This site on Enhancer of rudimentary homolog, from Oppiidae mites, posed a problem of mixed chemistry. Its largely helical surface set aromatic and aliphatic side chains among acidic and basic ones, so an antibody Fv had to cover the greasy parts without stranding the charges beside them.

Target: MAQTAHTVLLVQASGLDTRQYSDYDSLNDALQGICHMYEQHLKKMFPKDTEIQYDLSQLFEYIDALTDLSLLVFKRATHSYAPQTKEWIKEKLYMLLRTDTNKSDG

Starting Fv: VH: DVQLQESGPSLVKPSQTLSLTCSVTGDSKRGFIWSWIRKFPGNRLEYMGYVLLSGSTTYNPSLKSRISITRDTSKNQYYLDLNSVTTEDTATYYCANGSGSYWGQGTLVTVSA VL: DIVLTQSPATLSVTPGNSVSLSCRASQSVSFRLHWYQQKSHESPRLLIKYADILESGIPSRFRGRGRGTRFRLSINSVETEDFGMYFCQQSYSFPYTFGGGTKLEIK

A model of the two together, with the target as the first chain:
Amino acid sequence: MAQTAHTVLLVQASGLDTRQYSDYDSLNDALQGICHMYEQHLKKMFPKDTEIQYDLSQLFEYIDALTDLSLLVFKRATHSYAPQTKEWIKEKLYMLLRTDTNKSDG
Amino acid sequence: DVQLQESGPSLVKPSQTLSLTCSVTGDSKRGFIWSWIRKFPGNRLEYMGYVLLSGSTTYNPSLKSRISITRDTSKNQYYLDLNSVTTEDTATYYCANGSGSYWGQGTLVTVSA
Amino acid sequence: DIVLTQSPATLSVTPGNSVSLSCRASQSVSFRLHWYQQKSHESPRLLIKYADILESGIPSRFRGRGRGTRFRLSINSVETEDFGMYFCQQSYSFPYTFGGGTKLEIK
Repeated sequence: MAQTAHTVLLVQASGLDTRQYSDYDSLNDALQGICHMYEQHLKKMFPKDTEIQYDLSQLFEYIDALTDLSLLVFKRATHSYAPQTKEWIKEKLYMLLRTDTNKSDG
Repeated sequence: DVQLQESGPSLVKPSQTLSLTCSVTGDSKRGFIWSWIRKFPGNRLEYMGYVLLSGSTTYNPSLKSRISITRDTSKNQYYLDLNSVTTEDTATYYCANGSGSYWGQGTLVTVSA
Repeated sequence: DIVLTQSPATLSVTPGNSVSLSCRASQSVSFRLHWYQQKSHESPRLLIKYADILESGIPSRFRGRGRGTRFRLSINSVETEDFGMYFCQQSYSFPYTFGGGTKLEIK
């Protein structure tokens, strides 16, 4: 049984004034939060669309366009947060989204 | 769908600047990254660099200060400038989106005196 | 730069038979390996993204697999329109790089 790990999401979309953070009860919740960020972006860009659909390559292009994206994942063994890079995040998203079909999250 | 089309001169003299335009039509609002790739004689492909929608650029170190990629978002156009060309810059030049799902038709640029 | 080595350089096949193409990376590219087809006088066409995800509109006879440094592209029951060049490309570490290509030709 996997333990939940408190996770902090750090994001900078463009300039320094776009820095923000949020926290989640688990890594999977933080990964879903990243998907939600992209979905909110799509809703803003395509307000007439009633369904949000995207594939993994579109999500990764969005992530690559962010100035910064990282996670701080709590490690019970060391009682500290381990920083995780964009590339690590993409690996986890790849694994997460492959457990189902390549459909958008609702 | 998205369509890309390269345009510019097919012949450039050594030491001049090679300038190309990528025109993007269709549903381009999903795109964040626009790239230039070239294919040399002999089937060698080189990723030259890309520009983000924000204007930030990343260039192949092999091209160092010779390359500039810029954009005009009002025209949905992306530009490649390659300075101080030599015959070794003779290639087919492509623009593409970041994921590689869409490519232009490619334009052959020959560098010769 | 990450070097991608494709083998074989040329692969001759009779239509209807199956083939497998290799791409080896000089260091891990995780899952960030993509496959393109390029026929004479055409632009590259994305077939497989992220090692094993089929691009929309690509026939299911194309299949990718691999992770890390070793990747393969399989084509089941090769069709006449499949002949041409095949390139792998990594998007793990900039500058992104391409393999030298495998030419798939009629036997």

Residues are numbered sequentially along each chain, not by an antibody scheme. The structures, and whether each change helped or hurt binding, came from computation and were never checked by experiment. Each step mutated the best design so far, the incumbent, and was compared with it.

Step 1 combined heavy-chain F32Y in CDR-H1 with light-chain Y96R in CDR-L3, for a large predicted loss. F32 had rested against target H41, E61, Y62 and A65, while Y96 had no stable contact. The variant could not be placed reliably, and this step alone could not separate the two mutations.

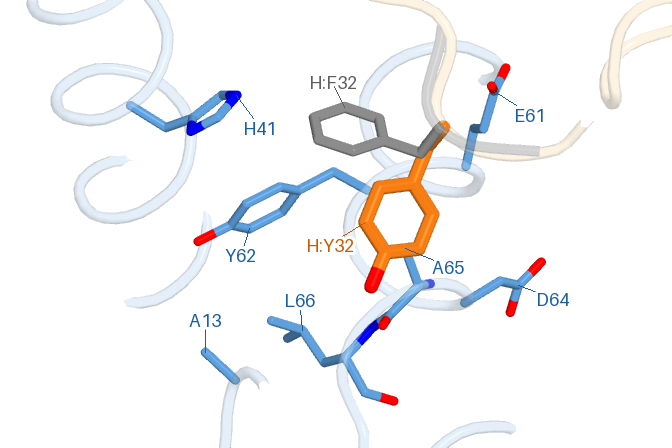
Heavy-chain F32Y near target H41, E61, Y62 and A65, overlaid on the earlier pose, with the old side chain gray, the new one orange and target residues blue. Throughout, dashed lines are the polar contacts of just the one model drawn; a bond that most other predictions lack is treated as absent in the text.

Step 2 tried light-chain Y96R alone and also gave a large predicted loss, again with an uncertain pose. This mutation was therefore enough to explain step 1. Target contacts offered no reason, but the position usually lies where the variable domains meet, and a charge there may have disturbed their pairing.

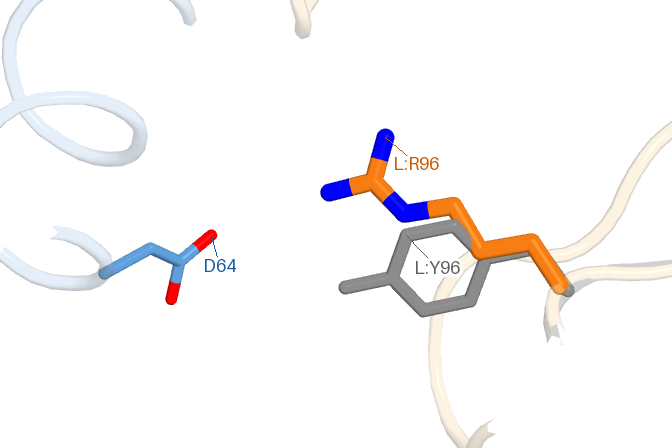
Light-chain Y96R near target D64, overlaid on the earlier pose.

In step 3, heavy-chain F32Y with light-chain R32L in CDR-L1 produced a predicted gain. The tyrosine kept the phenylalanine's contacts, including a backbone hydrogen bond to target E61, and added a hydrogen bond to H41. The leucine gave up salt bridges to target D64 and E87 but removed a positive charge from beside K90. Either mutation could have helped, and both entered the incumbent.

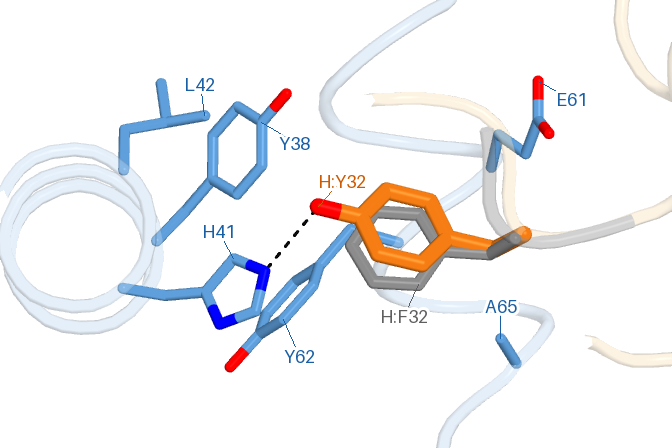
Heavy-chain F32Y among target H41, E61, Y62 and A65.

Step 4 paired heavy-chain S99Y in CDR-H3 with light-chain Y92K in CDR-L3, and predicted binding was essentially unchanged. Both original residues had only grazed the target. The new tyrosine hydrogen-bonded to target D64 and the lysine formed a salt bridge with E87, but these brought no net benefit, so the incumbent stayed.

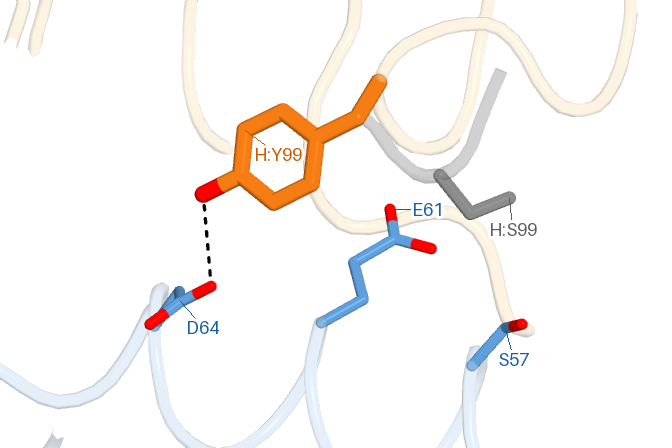
Heavy-chain S99Y beside target S57, E61 and D64.

Heavy-chain R30L and Y32D, both in CDR-H1, made step 5 a large predicted loss. No dependable pose emerged. R30 had lain against target L42 and F46 and hydrogen-bonded to Q58 and the Q53 backbone, bonds that a leucine side chain cannot make. Aspartate, meanwhile, replaced a well-packed ring with a negative charge near target E61. Either could have done the damage.

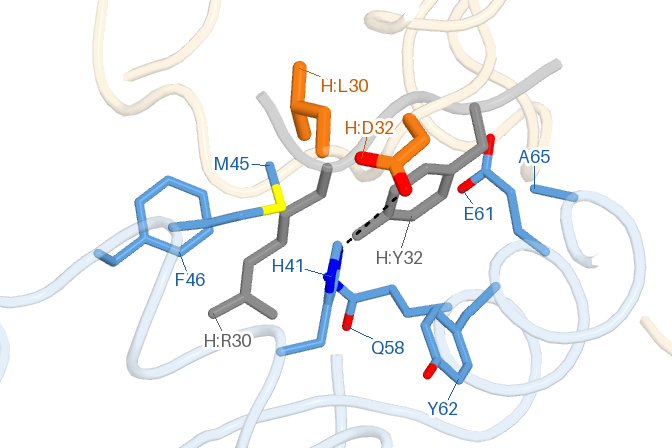
Heavy-chain Y32D and R30L with target H41, F46, Q58, E61 and Y62.

Step 6 tested heavy-chain S99Y by itself, with no appreciable predicted change. Where serine had skimmed target S57 and E61, tyrosine packed against F60 and E61 and hydrogen-bonded to D64. Perhaps the cost of shielding those acids from water offset the new contacts. The serine was retained.

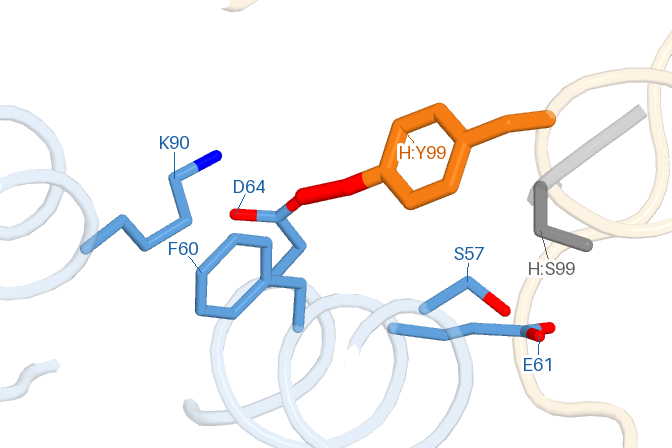
Heavy-chain S99Y near target F60, E61 and D64.

Step 7 introduced heavy-chain K29E and I33L in CDR-H1, and the result was a large predicted loss. K29 had touched target F46, while I33 had packed against E61 and D64 and bonded to E61 through its backbone. The variant's position was too uncertain to interpret, leaving both the charge reversal and the altered branching as suspects.

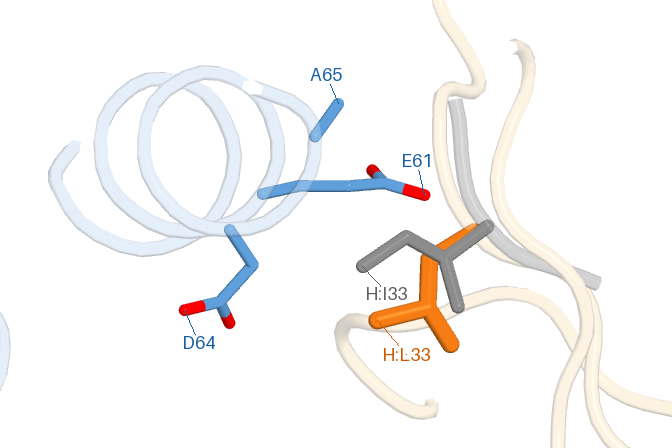
Heavy-chain I33L near target E61, D64 and A65.

A predicted gain followed heavy-chain K29R and L52F in step 8. Arginine extended the lysine's contact with target F46 to M45, and the phenylalanine in CDR-H2 covered D64 as well as A65. Elsewhere, light-chain Y50 picked up target L56, while heavy-chain Y32 stopped packing on H41 but kept its hydrogen bond. Broader, flatter side chains plausibly covered the surface better, though their shares were unresolved. Both were carried forward.

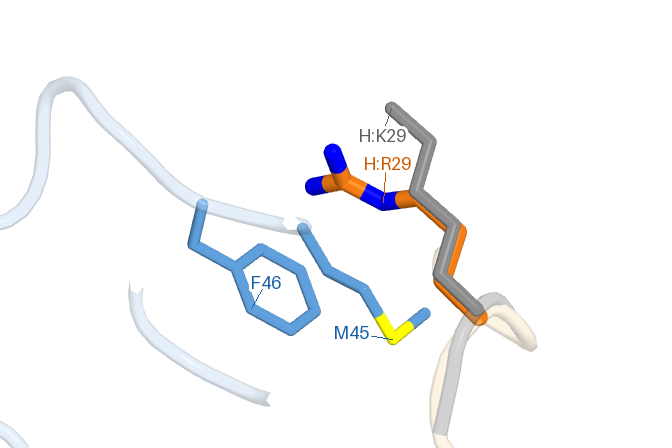
Heavy-chain K29R beside target M45 and F46.

Step 9 returned to light-chain Y92K, now alone, and yielded a predicted gain. Tyrosine had made no lasting contact, whereas lysine lay against target E87 and formed a salt bridge, probably supplying a partner that the acid had lacked since light-chain R32L. The neutral result in step 4 might have reflected the accompanying S99Y or the earlier background. K92 joined the incumbent.

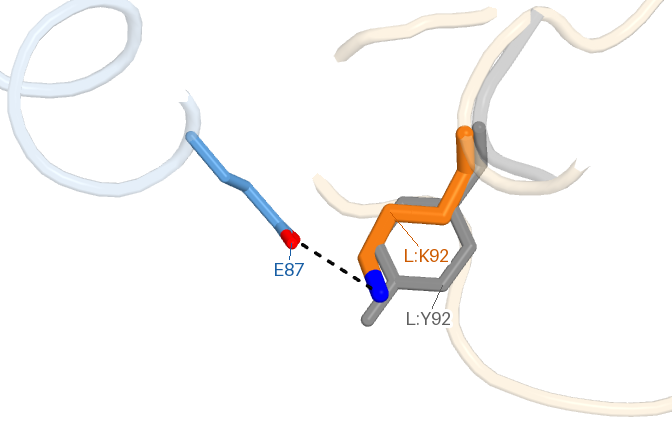
Light-chain Y92K beside target E87.

Step 10 brought together heavy-chain G98A in CDR-H3 and light-chain F31W in CDR-L1, at a large predicted loss. Alanine lost the glycine's faint contact with target E61. Tryptophan kept F60, K90 and E91 but no longer reached Y94. Heavy-chain R30 also let go of target L42 and Q58, and heavy-chain F52 of D64, suggesting that added bulk at one or both positions had shifted the fit.

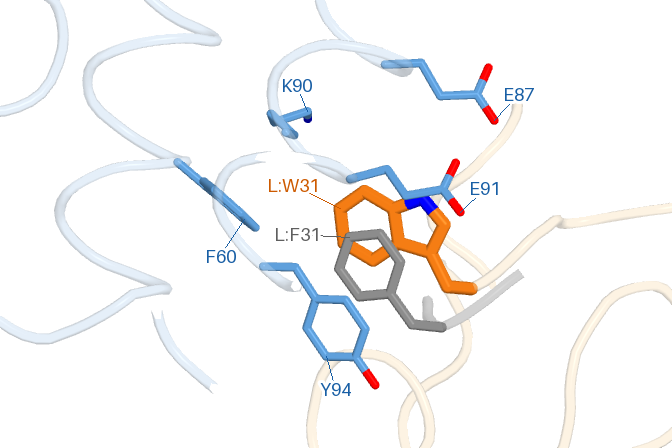
Light-chain F31W among target F60, K90, E91 and Y94.

For step 11, the heavy-chain reversion F52L plus light-chain F31H gave a large predicted loss. Leucine held target A65 but not D64, and histidine held E91 and Y94 but not F60 or K90. The salt bridge from light-chain K92 to target E87 also disappeared. Reduced hydrophobic coverage was a likely cause, though it could not be pinned on either mutation.

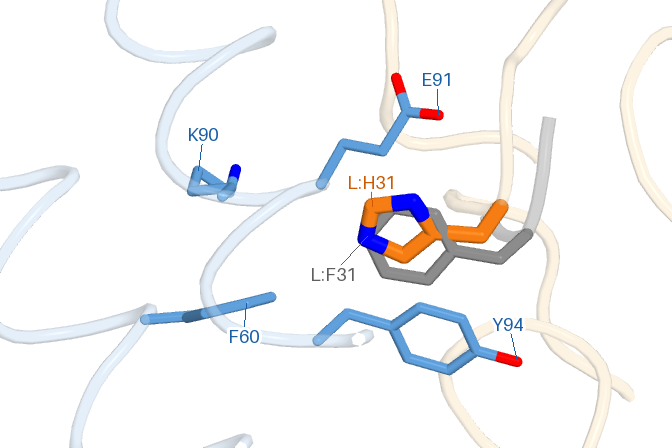
Light-chain F31H among target F60, K90, E91 and Y94.

Step 12, heavy-chain Y32R alone, came out as a predicted loss. Arginine preserved the hydrogen bonds to target H41 and E61 and packed against H41, E61 and Y62, but it lost A65 and formed no salt bridge. The pocket seemed to suit a neutral ring better than a flexible, charged side chain.

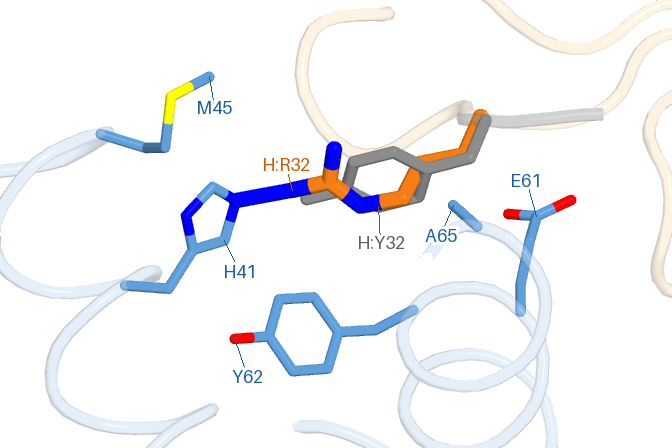
Heavy-chain Y32R among target H41, E61, Y62 and A65.

With heavy-chain D27E in CDR-H1 and S99R, step 13 registered a large predicted loss. Glutamate lost the aspartate's marginal contact with target F46. The new arginine packed against target S57 and Q58 and formed a salt bridge with E61, but heavy-chain R30 lost L42, Q58 and the Q53 backbone. The arginines may have competed for space, although D27E could also have moved the loop.

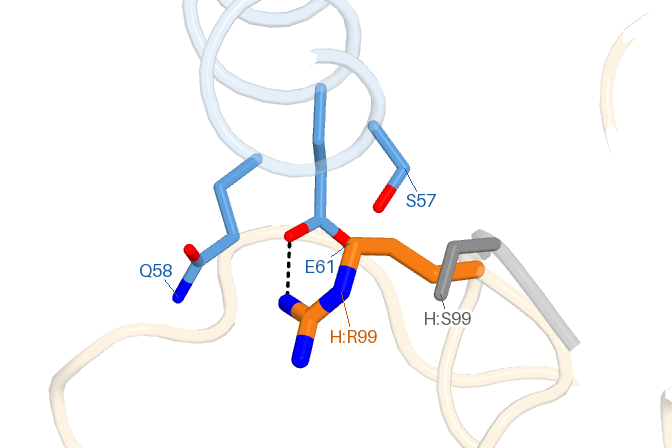
Heavy-chain S99R near target S57, Q58 and E61.

Step 14 joined heavy-chain G98S to light-chain I53R in CDR-L2, and the predicted loss was large. The complex could not be modelled with confidence. Serine added bulk close to target E61, while arginine replaced a hydrophobic contact with Y94 and brought positive charge near R98. Both were plausible liabilities, but neither was isolated.

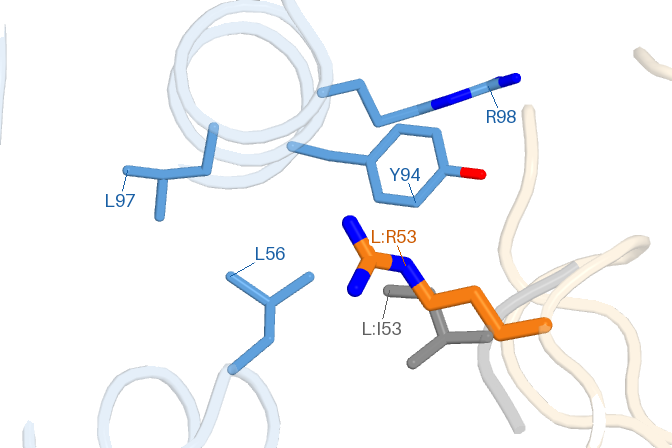
Light-chain I53R near target L56, Y94, L97 and R98.

Light-chain F31Y in step 15 left predicted binding about level. Tyrosine still packed against target F60, E91 and Y94, and exchanged packing on K90 for a hydrogen bond to its backbone. Light-chain K92 lost its packing on target E87. The hydroxyl appeared tolerable without being useful, so phenylalanine stayed.

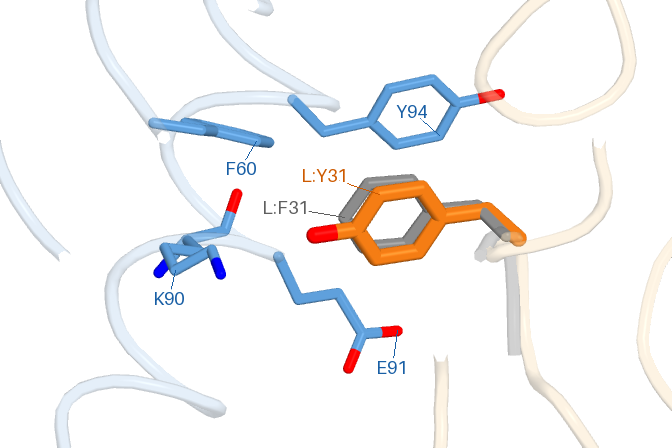
Light-chain F31Y among target F60, K90, E91 and Y94.

In step 16, light-chain Y50K in CDR-L2 caused a large predicted loss and left no trustworthy pose. The tyrosine had spanned target L56, S57, F60 and Y94. Lysine probably could not replace that broad ring, and would have carried a charge into a mostly hydrophobic patch.

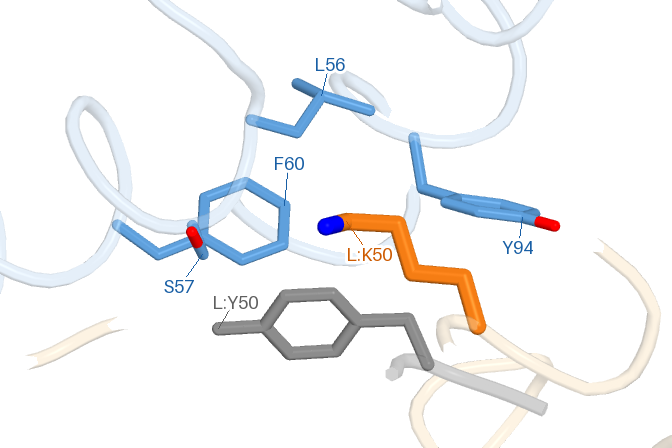
Light-chain Y50K among target L56, S57, F60 and Y94.

The best design overall was the incumbent from step 9, carrying heavy-chain K29R, F32Y and L52F and light-chain R32L and Y92K. It showed a large predicted gain over the start and a confidently modelled interface.

Final Fv: VH: DVQLQESGPSLVKPSQTLSLTCSVTGDSRRGYIWSWIRKFPGNRLEYMGYVFLSGSTTYNPSLKSRISITRDTSKNQYYLDLNSVTTEDTATYYCANGSGSYWGQGTLVTVSA VL: DIVLTQSPATLSVTPGNSVSLSCRASQSVSFLLHWYQQKSHESPRLLIKYADILESGIPSRFRGRGRGTRFRLSINSVETEDFGMYFCQQSKSFPYTFGGGTKLEIK

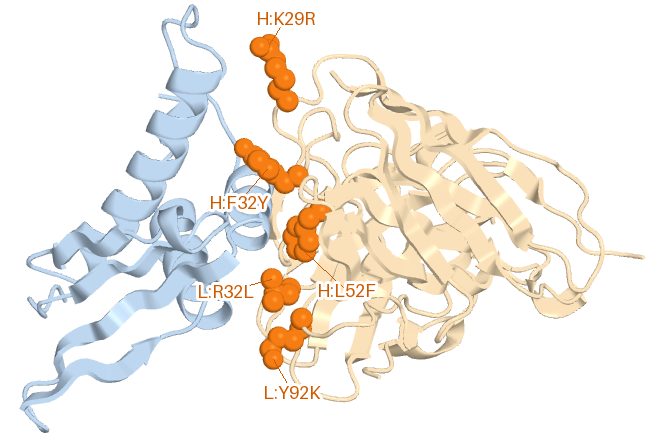
The final complex, with the target pale blue, the binder pale orange and side chains that differ from the start as orange spheres.

Taken together, the predictions favored aromatic rings on the target's hydrophobic patches. Light-chain Y50 and F31, where tyrosine also served, covered target F60 and Y94, with light-chain I53 alongside. Heavy-chain Y32 fitted among target H41, E61, Y62 and A65, and heavy-chain F52 covered D64 and A65. The best design also laid heavy-chain R29 and R30 over target M45 and F46 and held E61 with the backbone of heavy-chain residues 32 and 33.

Around those patches, the predictions favored complementary charge, most clearly light-chain K92 against target E87. Light-chain K49, D52 and R67 paired with target D55, R98 and E91 respectively, though they were never varied.

The changes to avoid, by these predictions, were charged replacements for heavy-chain Y32 and light-chain Y50 or Y96. Enlarging heavy-chain G98, or putting tryptophan or histidine at light-chain 31, looked risky too, although those were tried only in pairs. Extra contacts from heavy-chain 99 brought no predicted gain in any variant, so a new bond seemed worth having only when the surrounding fit survived.